# Nanobody Variants Against a Carrier Domain-Containing Protein: A Worked Design Course

Target, the carrier domain-containing protein from *Nocardia arthritidis* (possibly one domain of it): MVLMNTENVSAESIADNLEARVRRIGQIDANEIEFNRSVHLFEMGYLDSMGAVRLIEFIEGTYCLKLSEEQLNDSTFRSINGMARIVANILSQRNVA

Starting nanobody, numbered sequentially along the chain: QVQLVESGGGLVQAGGSLRLSCAASRRPSRGQTMAWFRQAPGKEREFVAKILTILGIITYGDSVKGRFTISRDKGKNTVYLQMDSLKPEDTAVYYCAAIFLIRNGGGYTYVIYWGQGTQVTVSS

Predicted starting complex, target first:
């Protein structure tokens, strides 16, 4: 079966989008040296509860998906890289099906 | 509308413990945060603790960190505040709050539902 020429969304491109949005929501200074894609966004205080909800809505809207309770409870769904990996996995499963 | 009913307040000696409960009339929505605030006479309402129910993310106010613990019972739509090592400075009316973030046209609005409050008095 020949697949349509659909653009695959890589974890790196997802992380790019998430970082830009997190920096906007959290008003994170460009010079913030402790901020990176691996830090725990909530323990480090970069996002609060409202910021978390806004980020989840952004993810679901941007990638046309719904995060399950299991995915939201995943311990890695707390950093940009962890979120990007989870989203990428959802999208790759969509392409296999 | 969500209704919140606090319980567990009362009089306790310094150094003692109390457990507050907040029962919600509806199952928490996905974007809901449950919180505890307190207000001592003559003071502004002070943040105590909150939990984002879907992610389980917890935040404490600096004055209670290490002494108070927020938790929830998924099965009963109930949020708890365990208060240990109580001090006279903890004397206040404690309020449960449910906070919803709502997308509204071109932006976001939050709505807060407050309980009626429960009195906690810590005597020396």

Every structure and every binding outcome below is computed by a model; none is measured in the laboratory.

## 1. R to Y at position 30

The first variant changes a residue in the nanobody's CDR1. It is predicted to be harmless, neither gaining nor losing, and the working design stays as it is. The substitution trades a positive charge for an aromatic ring. Neither version has a dependable modelled pose, so no contact can explain the result.

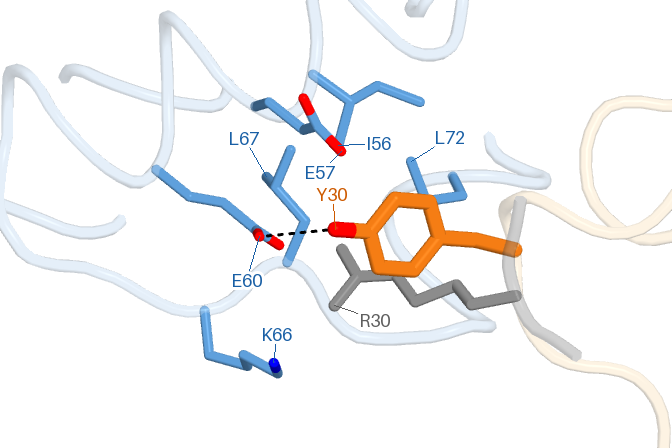
R to Y at position 30, with the old side chain in gray, the new one in orange and target residues, including E60, K66 and L72, in blue. Only one of the repeated predictions is pictured each time, with dashes for its possible hydrogen bonds; the description keeps to bonds found in a majority of the models.

## 2. Y to D at position 108

This substitution sits in CDR3 and replaces a large aromatic side chain with a small acidic one. The calculation neither favors nor disfavors it, and the working design is unchanged. The placement of the nanobody is still uncertain in the model, so the chemistry of the swap cannot be tied to any target residue.

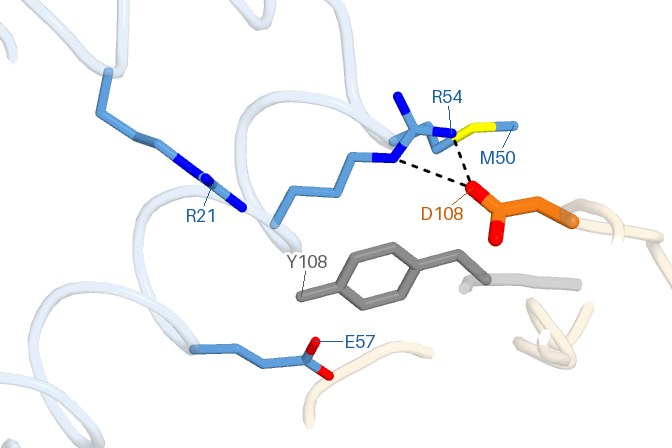
Y to D at position 108, with target residues R21, M50, R54 and E57.

## 3. L to Q at position 101

Also in CDR3, this variant exchanges a greasy side chain for a polar one of similar length. It comes out level in the prediction, and the working design is kept. Again, neither version offers a trustworthy set of contacts, so the tolerance goes unexplained.

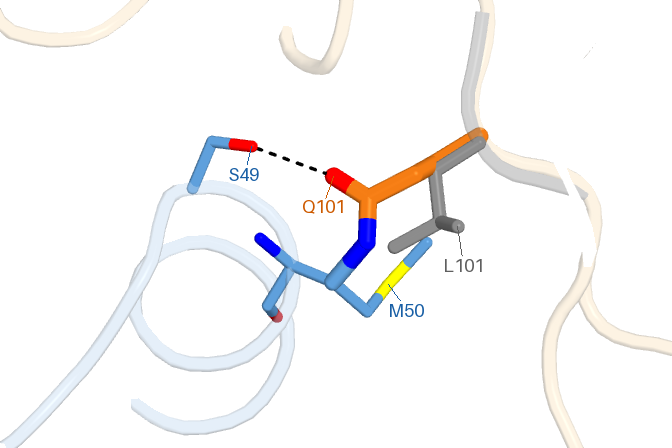
L to Q at position 101, with the old binder laid onto the new pose and target residues S49 and M50.

## 4. Y to A at position 108

Position 108 returns, this time cut back to a single methyl group. The variant is predicted to bind worse, and the working design stands. Loss of side-chain bulk is the obvious change, but D, also much smaller than Y, was tolerated here. With no reliable contacts before or after, the reason remains open.

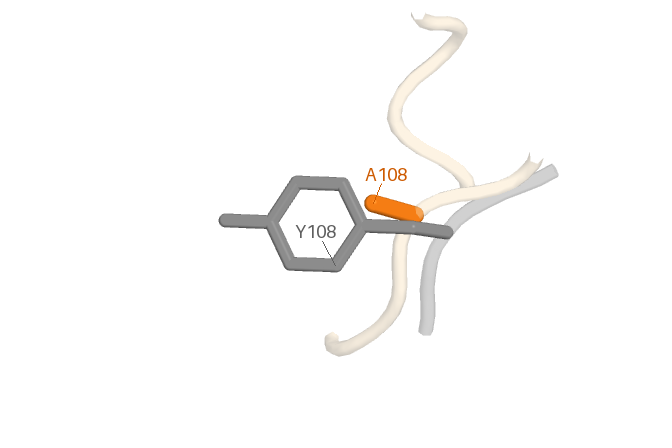
Y to A at position 108, with the old binder laid onto the new pose and no target residue close enough to be drawn.

## 5. G to L at position 31

G31 lies in CDR1 and has no side chain to offer. Replacing it with L is favored by the calculation, and this variant becomes the working design. L31 now rests against the target's helix residues V53 and I56, where the starting design had no dependable contacts. A plausible reading is that a greasy side chain suits this greasy patch.

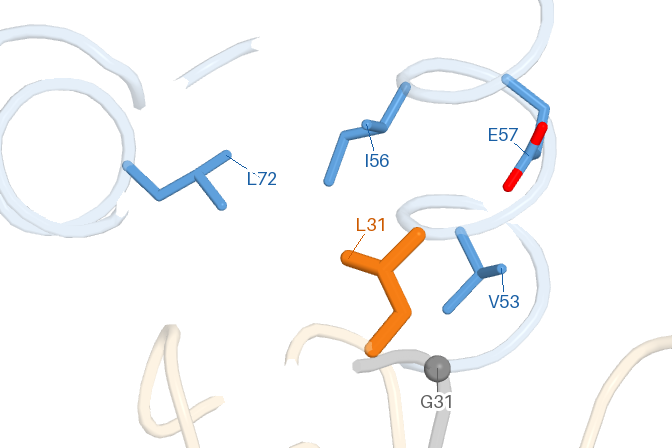
G to L at position 31, with target residues V53, I56, E57 and L72.

## 6. T to I at position 33

Two positions along CDR1, the substitution removes a hydroxyl and adds hydrophobic bulk. It comes out ahead in the prediction and is carried forward. T33 made only slight contact with the target's S49; I33 lies against S49, M50 and V53, and the binder's L31 also gains contact with E57. The larger nonpolar surface probably helps against M50 and V53.

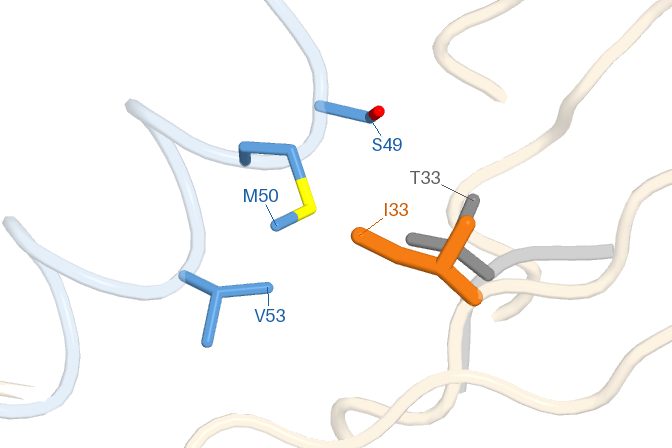
T to I at position 33, with target residues S49, M50 and V53.

## 7. L to E at position 55, with Y to L at position 110

One substitution is in CDR2, the other in CDR3. Together they are predicted to be severely harmful, and the working design is retained. Before the change, L55 sits against the target's L72 and R78, and Y110 against M50. Afterwards the model settles on no dependable pose. Putting a negative charge beside L72 may be costly, but the pair does not show which change does the damage.

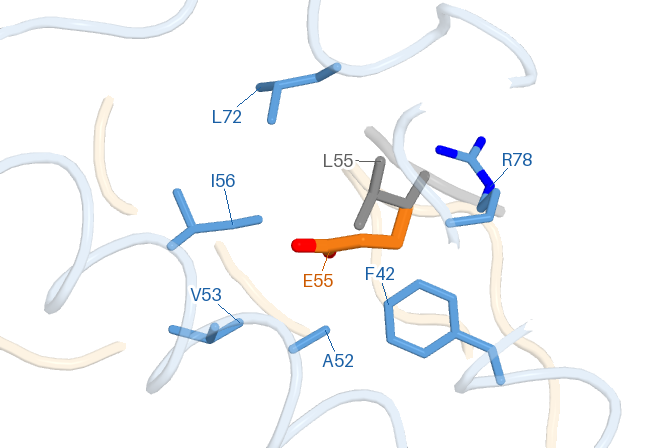
L to E at position 55, with the variant laid onto the earlier design's pose and target residues F42, A52, V53, I56, L72 and R78.

## 8. I to L at position 33

This variant keeps the size and greasiness of the CDR1 side chain and alters only its branching. Even so, it is disfavored by the calculation, and I33 stays. L33 still meets the target's S49 and M50 but no longer reaches V53. The difference in shape is the likely cause, since little else changes.

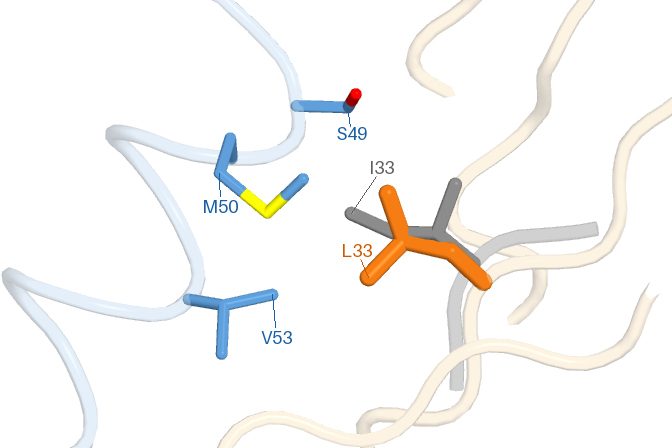
I to L at position 33, with target residues S49, M50 and V53.

## 9. Y to F at position 108

Here the CDR3 ring is kept and only its hydroxyl is removed. The prediction finds no real difference, so the working design does not change. Both Y108 and F108 lie against E57 on the target. The hydroxyl therefore seems dispensable in this setting.

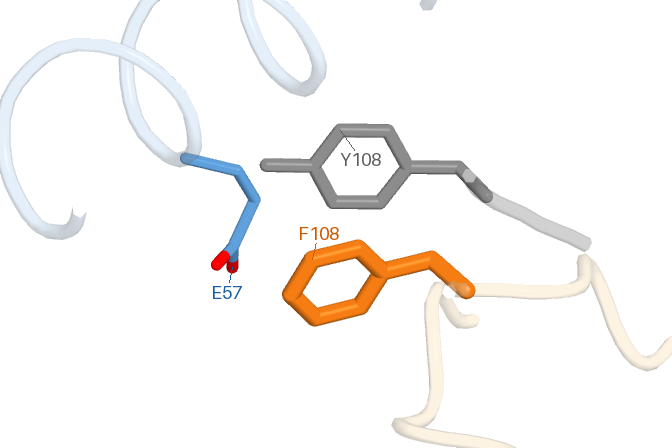
Y to F at position 108, with the old binder laid onto the new pose and target residue E57.

## 10. I to F at position 54

In CDR2, a branched aliphatic side chain gives way to a bulkier aromatic one. The variant is predicted to bind worse and is set aside. I54 touches both E69 and L72 of the target; F54 keeps E69 but loses L72. The binder's R30 moves onto L72 and L55 gains I56, yet these do not compensate in the prediction. The ring may simply be too large to sit well here.

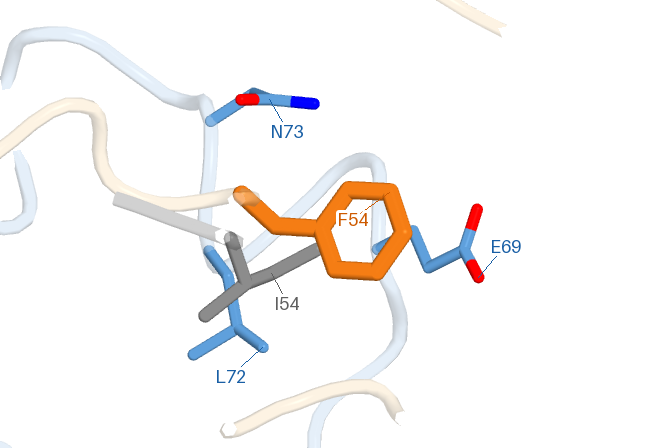
I to F at position 54, with target residues E69, L72 and N73.

## 11. L to G at position 31, with L to V at position 101

These substitutions trim one greasy side chain in CDR1 and another in CDR3. The pair comes out behind in the prediction, leaving the working design in place. L31 had covered V53, I56 and E57 on the target, while G31 keeps only a trace of V53. V101 exchanges contact with R54 for M50 and holds on to V53. Lost greasy surface at position 31 is a reasonable suspect, though the two changes are not separated.

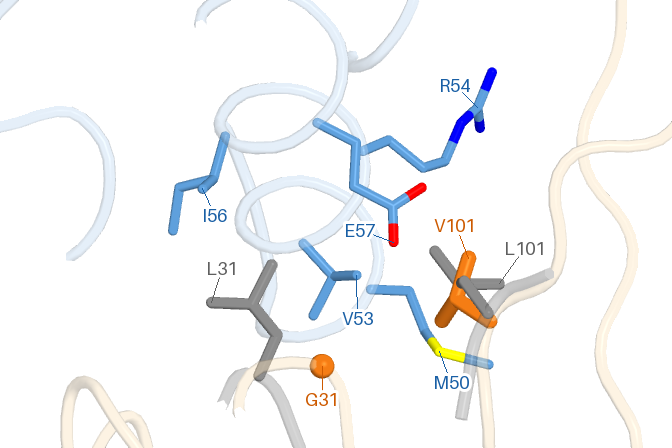
L to G at position 31 and L to V at position 101, with target residues M50, V53, R54, I56 and E57.

## 12. R to N at position 30, with Y to N at position 108

Both CDR1 and CDR3 receive a smaller polar residue. The calculation rates the pair as neutral, and the working design carries on. R30 had a salt bridge with the target's E60 and a hydrogen bond to the backbone of L67, but it also lay close to the like-charged K66. N30 has only slight contact with E69, and N108 swaps E57 for a brush with R54. Relief from the repulsion at K66 may offset part of the loss.

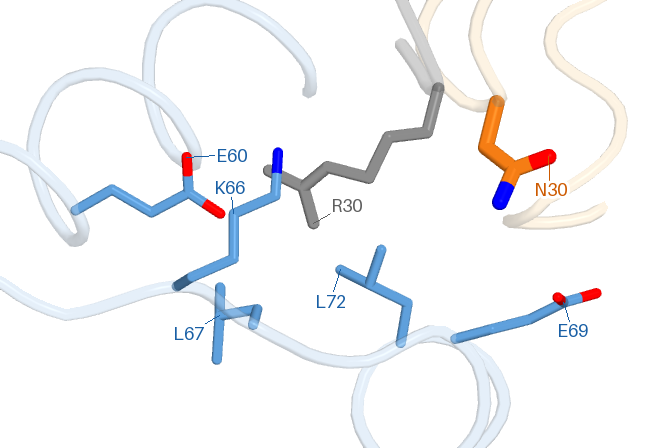
R to N at position 30, with target residues E60, K66, L67, E69 and L72.

## 13. I to E at position 33

A greasy CDR1 side chain becomes a negatively charged one. This is predicted to be harmful, and I33 is kept. E33 gains a hydrogen bond to the target's S49 but gives up M50 and V53, and the binder's K50 loses its salt bridge with D48. One new polar contact probably does not repay the lost hydrophobic ones.

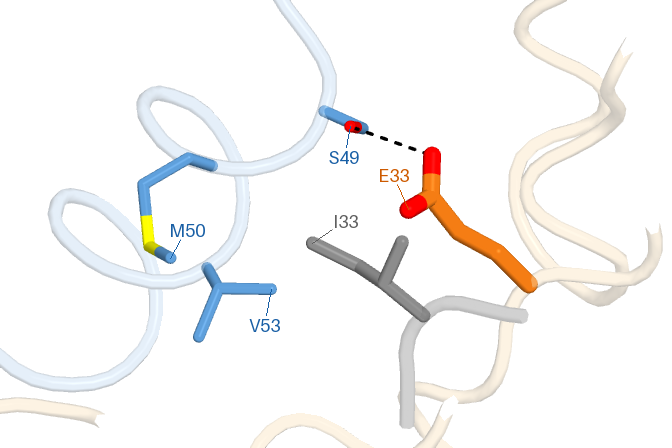
I to E at position 33, with target residues S49, M50 and V53.

## 14. R to S at position 30, with I to N at position 54

One CDR1 and one CDR2 side chain are replaced by smaller or more polar ones. The pair is strongly disfavored by the calculation, so neither change is adopted. Contacts from R30 to E60, K66 and L67, and from I54 to E69 and L72, give way to a model without a dependable pose. Polar N may suit the surface of L72 poorly, but the combined test cannot assign blame.

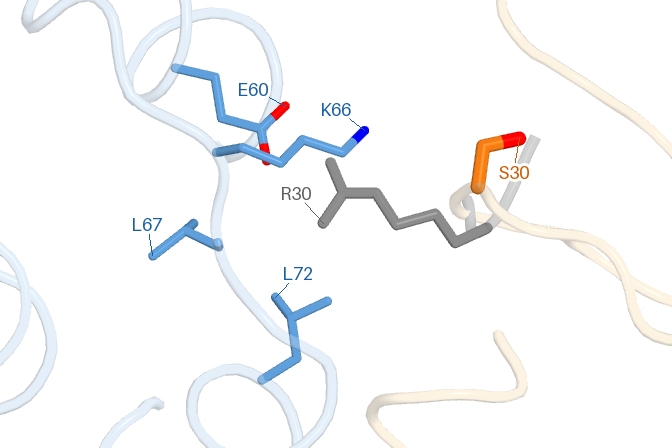
R to S at position 30, with target residues E60, K66, L67 and L72.

## 15. I to L at position 54, with I to L at position 57

Two CDR2 side chains keep their size and greasiness but change shape. Together they are predicted to bind worse, and the working design remains. L54 still meets the target's E69 and L72; L57 keeps F42 and S49 but loses D48. Elsewhere, R27 loses a salt bridge with E69 and Y108 its contact with E57. Altered branching may matter, though the contacts only partly account for the result.

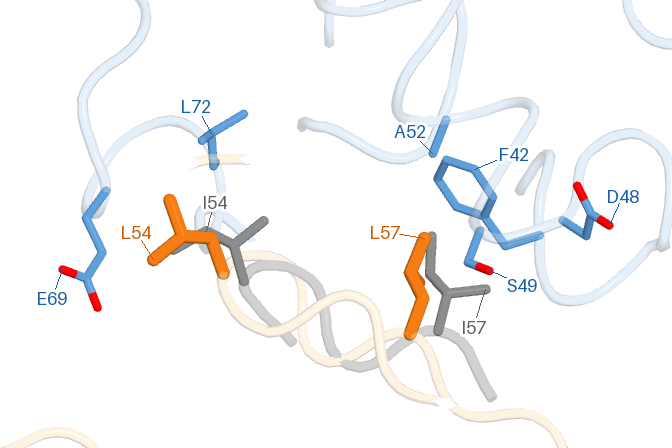
I to L at positions 54 and 57, with target residues F42, D48, S49, A52, E69 and L72.

## 16. T to D at position 53, with I to Y at position 112

The first substitution adds a negative charge in CDR2; the second puts an aromatic ring in CDR3. The calculation favors the pair by a wide margin, and it becomes the working design. D53 has no steady target contact, and Y112 only grazes M50. Elsewhere L55 gains F42, L101 gains E57, and Y110 forms a hydrogen bond to the backbone of M50, while R27 and L31 lose some contacts. The benefit may be largely indirect, and its source cannot be assigned to either change.

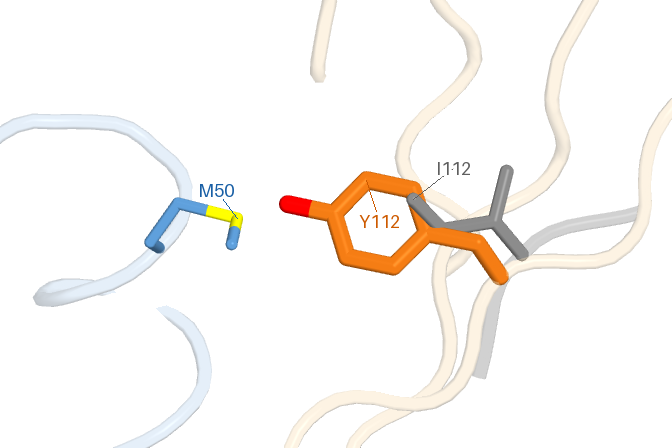
I to Y at position 112, with target residue M50.

## 17. L to S at position 55

This CDR2 variant replaces a greasy side chain with a small polar one. It is predicted to be severely harmful, and L55 stays. In the working design L55 lies against F42, L72, F77 and R78 of the target; with S55 the model finds no dependable pose. As the only change, it points to the lost hydrophobic bulk as the likely cause.

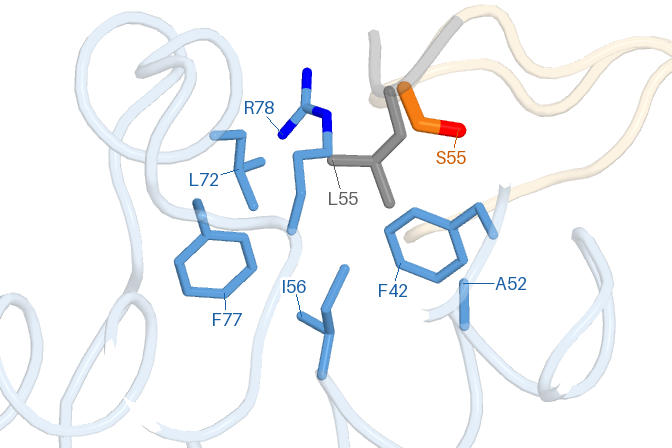
L to S at position 55, with the variant laid onto the earlier design's pose and target residues F42, A52, I56, L72, F77 and R78.

## 18. R to Y at position 30, with Y to F at position 108

CDR1 loses a charge and gains a ring, while CDR3 loses a hydroxyl. The prediction stays level, and the working design is not replaced. Y30 gives up the salt bridge with E60 and settles against the target's E69 and L72, while F108 loses its steady contact with E57. New contact with L72 may balance what the charge supplied.

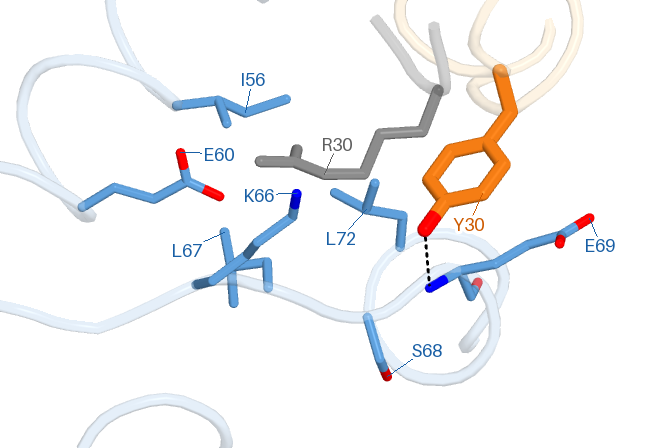
R to Y at position 30, with target residues I56, E60, K66, L67, S68, E69 and L72.

## 19. R to Y at position 30, with I to V at position 54

The same ring in CDR1 is now joined by a slightly shorter aliphatic side chain in CDR2. The pair is predicted to be harmless, without gain, and the working design holds. Y30 reaches S68, E69 and L72 and forms a hydrogen bond to the backbone of L67. V54 keeps L72 but loses E69. The new contacts of Y30 may make up for the shorter side chain.

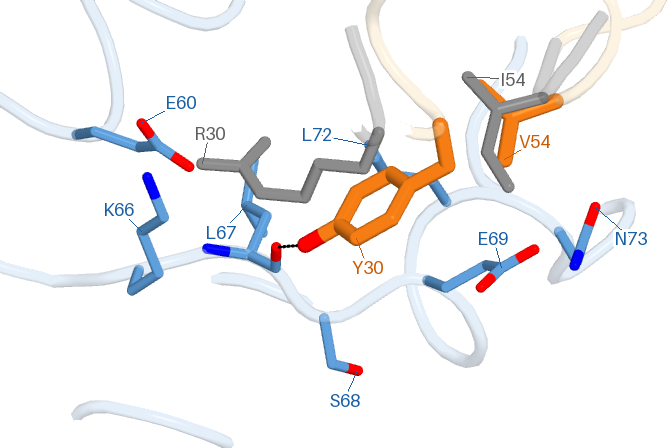
R to Y at position 30 and I to V at position 54, with target residues E60, K66, L67, S68, E69, L72 and N73.

## The final design

The best design overall is the one from variant 16, carrying L31, I33, D53 and Y112. It is predicted to bind far better than the starting nanobody, and its modelled interface is confident.

Final nanobody: QVQLVESGGGLVQAGGSLRLSCAASRRPSRLQIMAWFRQAPGKEREFVAKILDILGIITYGDSVKGRFTISRDKGKNTVYLQMDSLKPEDTAVYYCAAIFLIRNGGGYTYVYYWGQGTQVTVSS

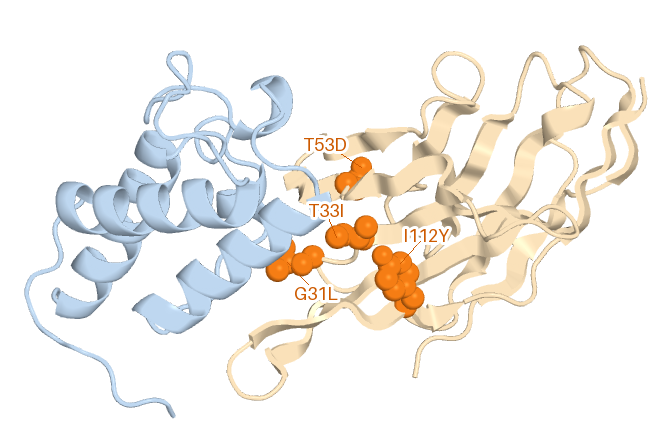
The whole final complex, with the target in pale blue, the binder in pale orange and the side chains that differ from the start as orange spheres.

## What this target wants from a binder

The predictions favor a greasy core built from CDR1 and CDR2. Position 55 is the clearest case: L serves it well against F42, L72, F77 and R78, and S alone is enough to undo the modelled interface. Position 33 wants I, which covers S49, M50 and V53; T, L and E all fare worse. At position 31, L is favored over G against the helix around I56.

Position 54 suits a branched aliphatic side chain facing E69 and L72. F is disfavored there, V is tolerated alongside Y30, and the poor results for L and N come from paired changes. I57, next to F42, D48 and S49, is best left alone, though it too was tested only in a pair.

Position 30 is flexible. R can pair with E60, but Y and N are tolerated in the combinations tried, so that salt bridge does not seem essential. At position 108, F matches Y and even D is tolerated, while A is disfavored for reasons the models do not reveal. In CDR3, L101 and Y110 meet the M50 to E57 stretch, but no single change made with a confident pose tests their worth. D53 and Y112 are worth keeping together, since their separate contributions are unknown.

Above all, the predictions advise against placing small polar or charged side chains where the binder meets M50, V53 and L72.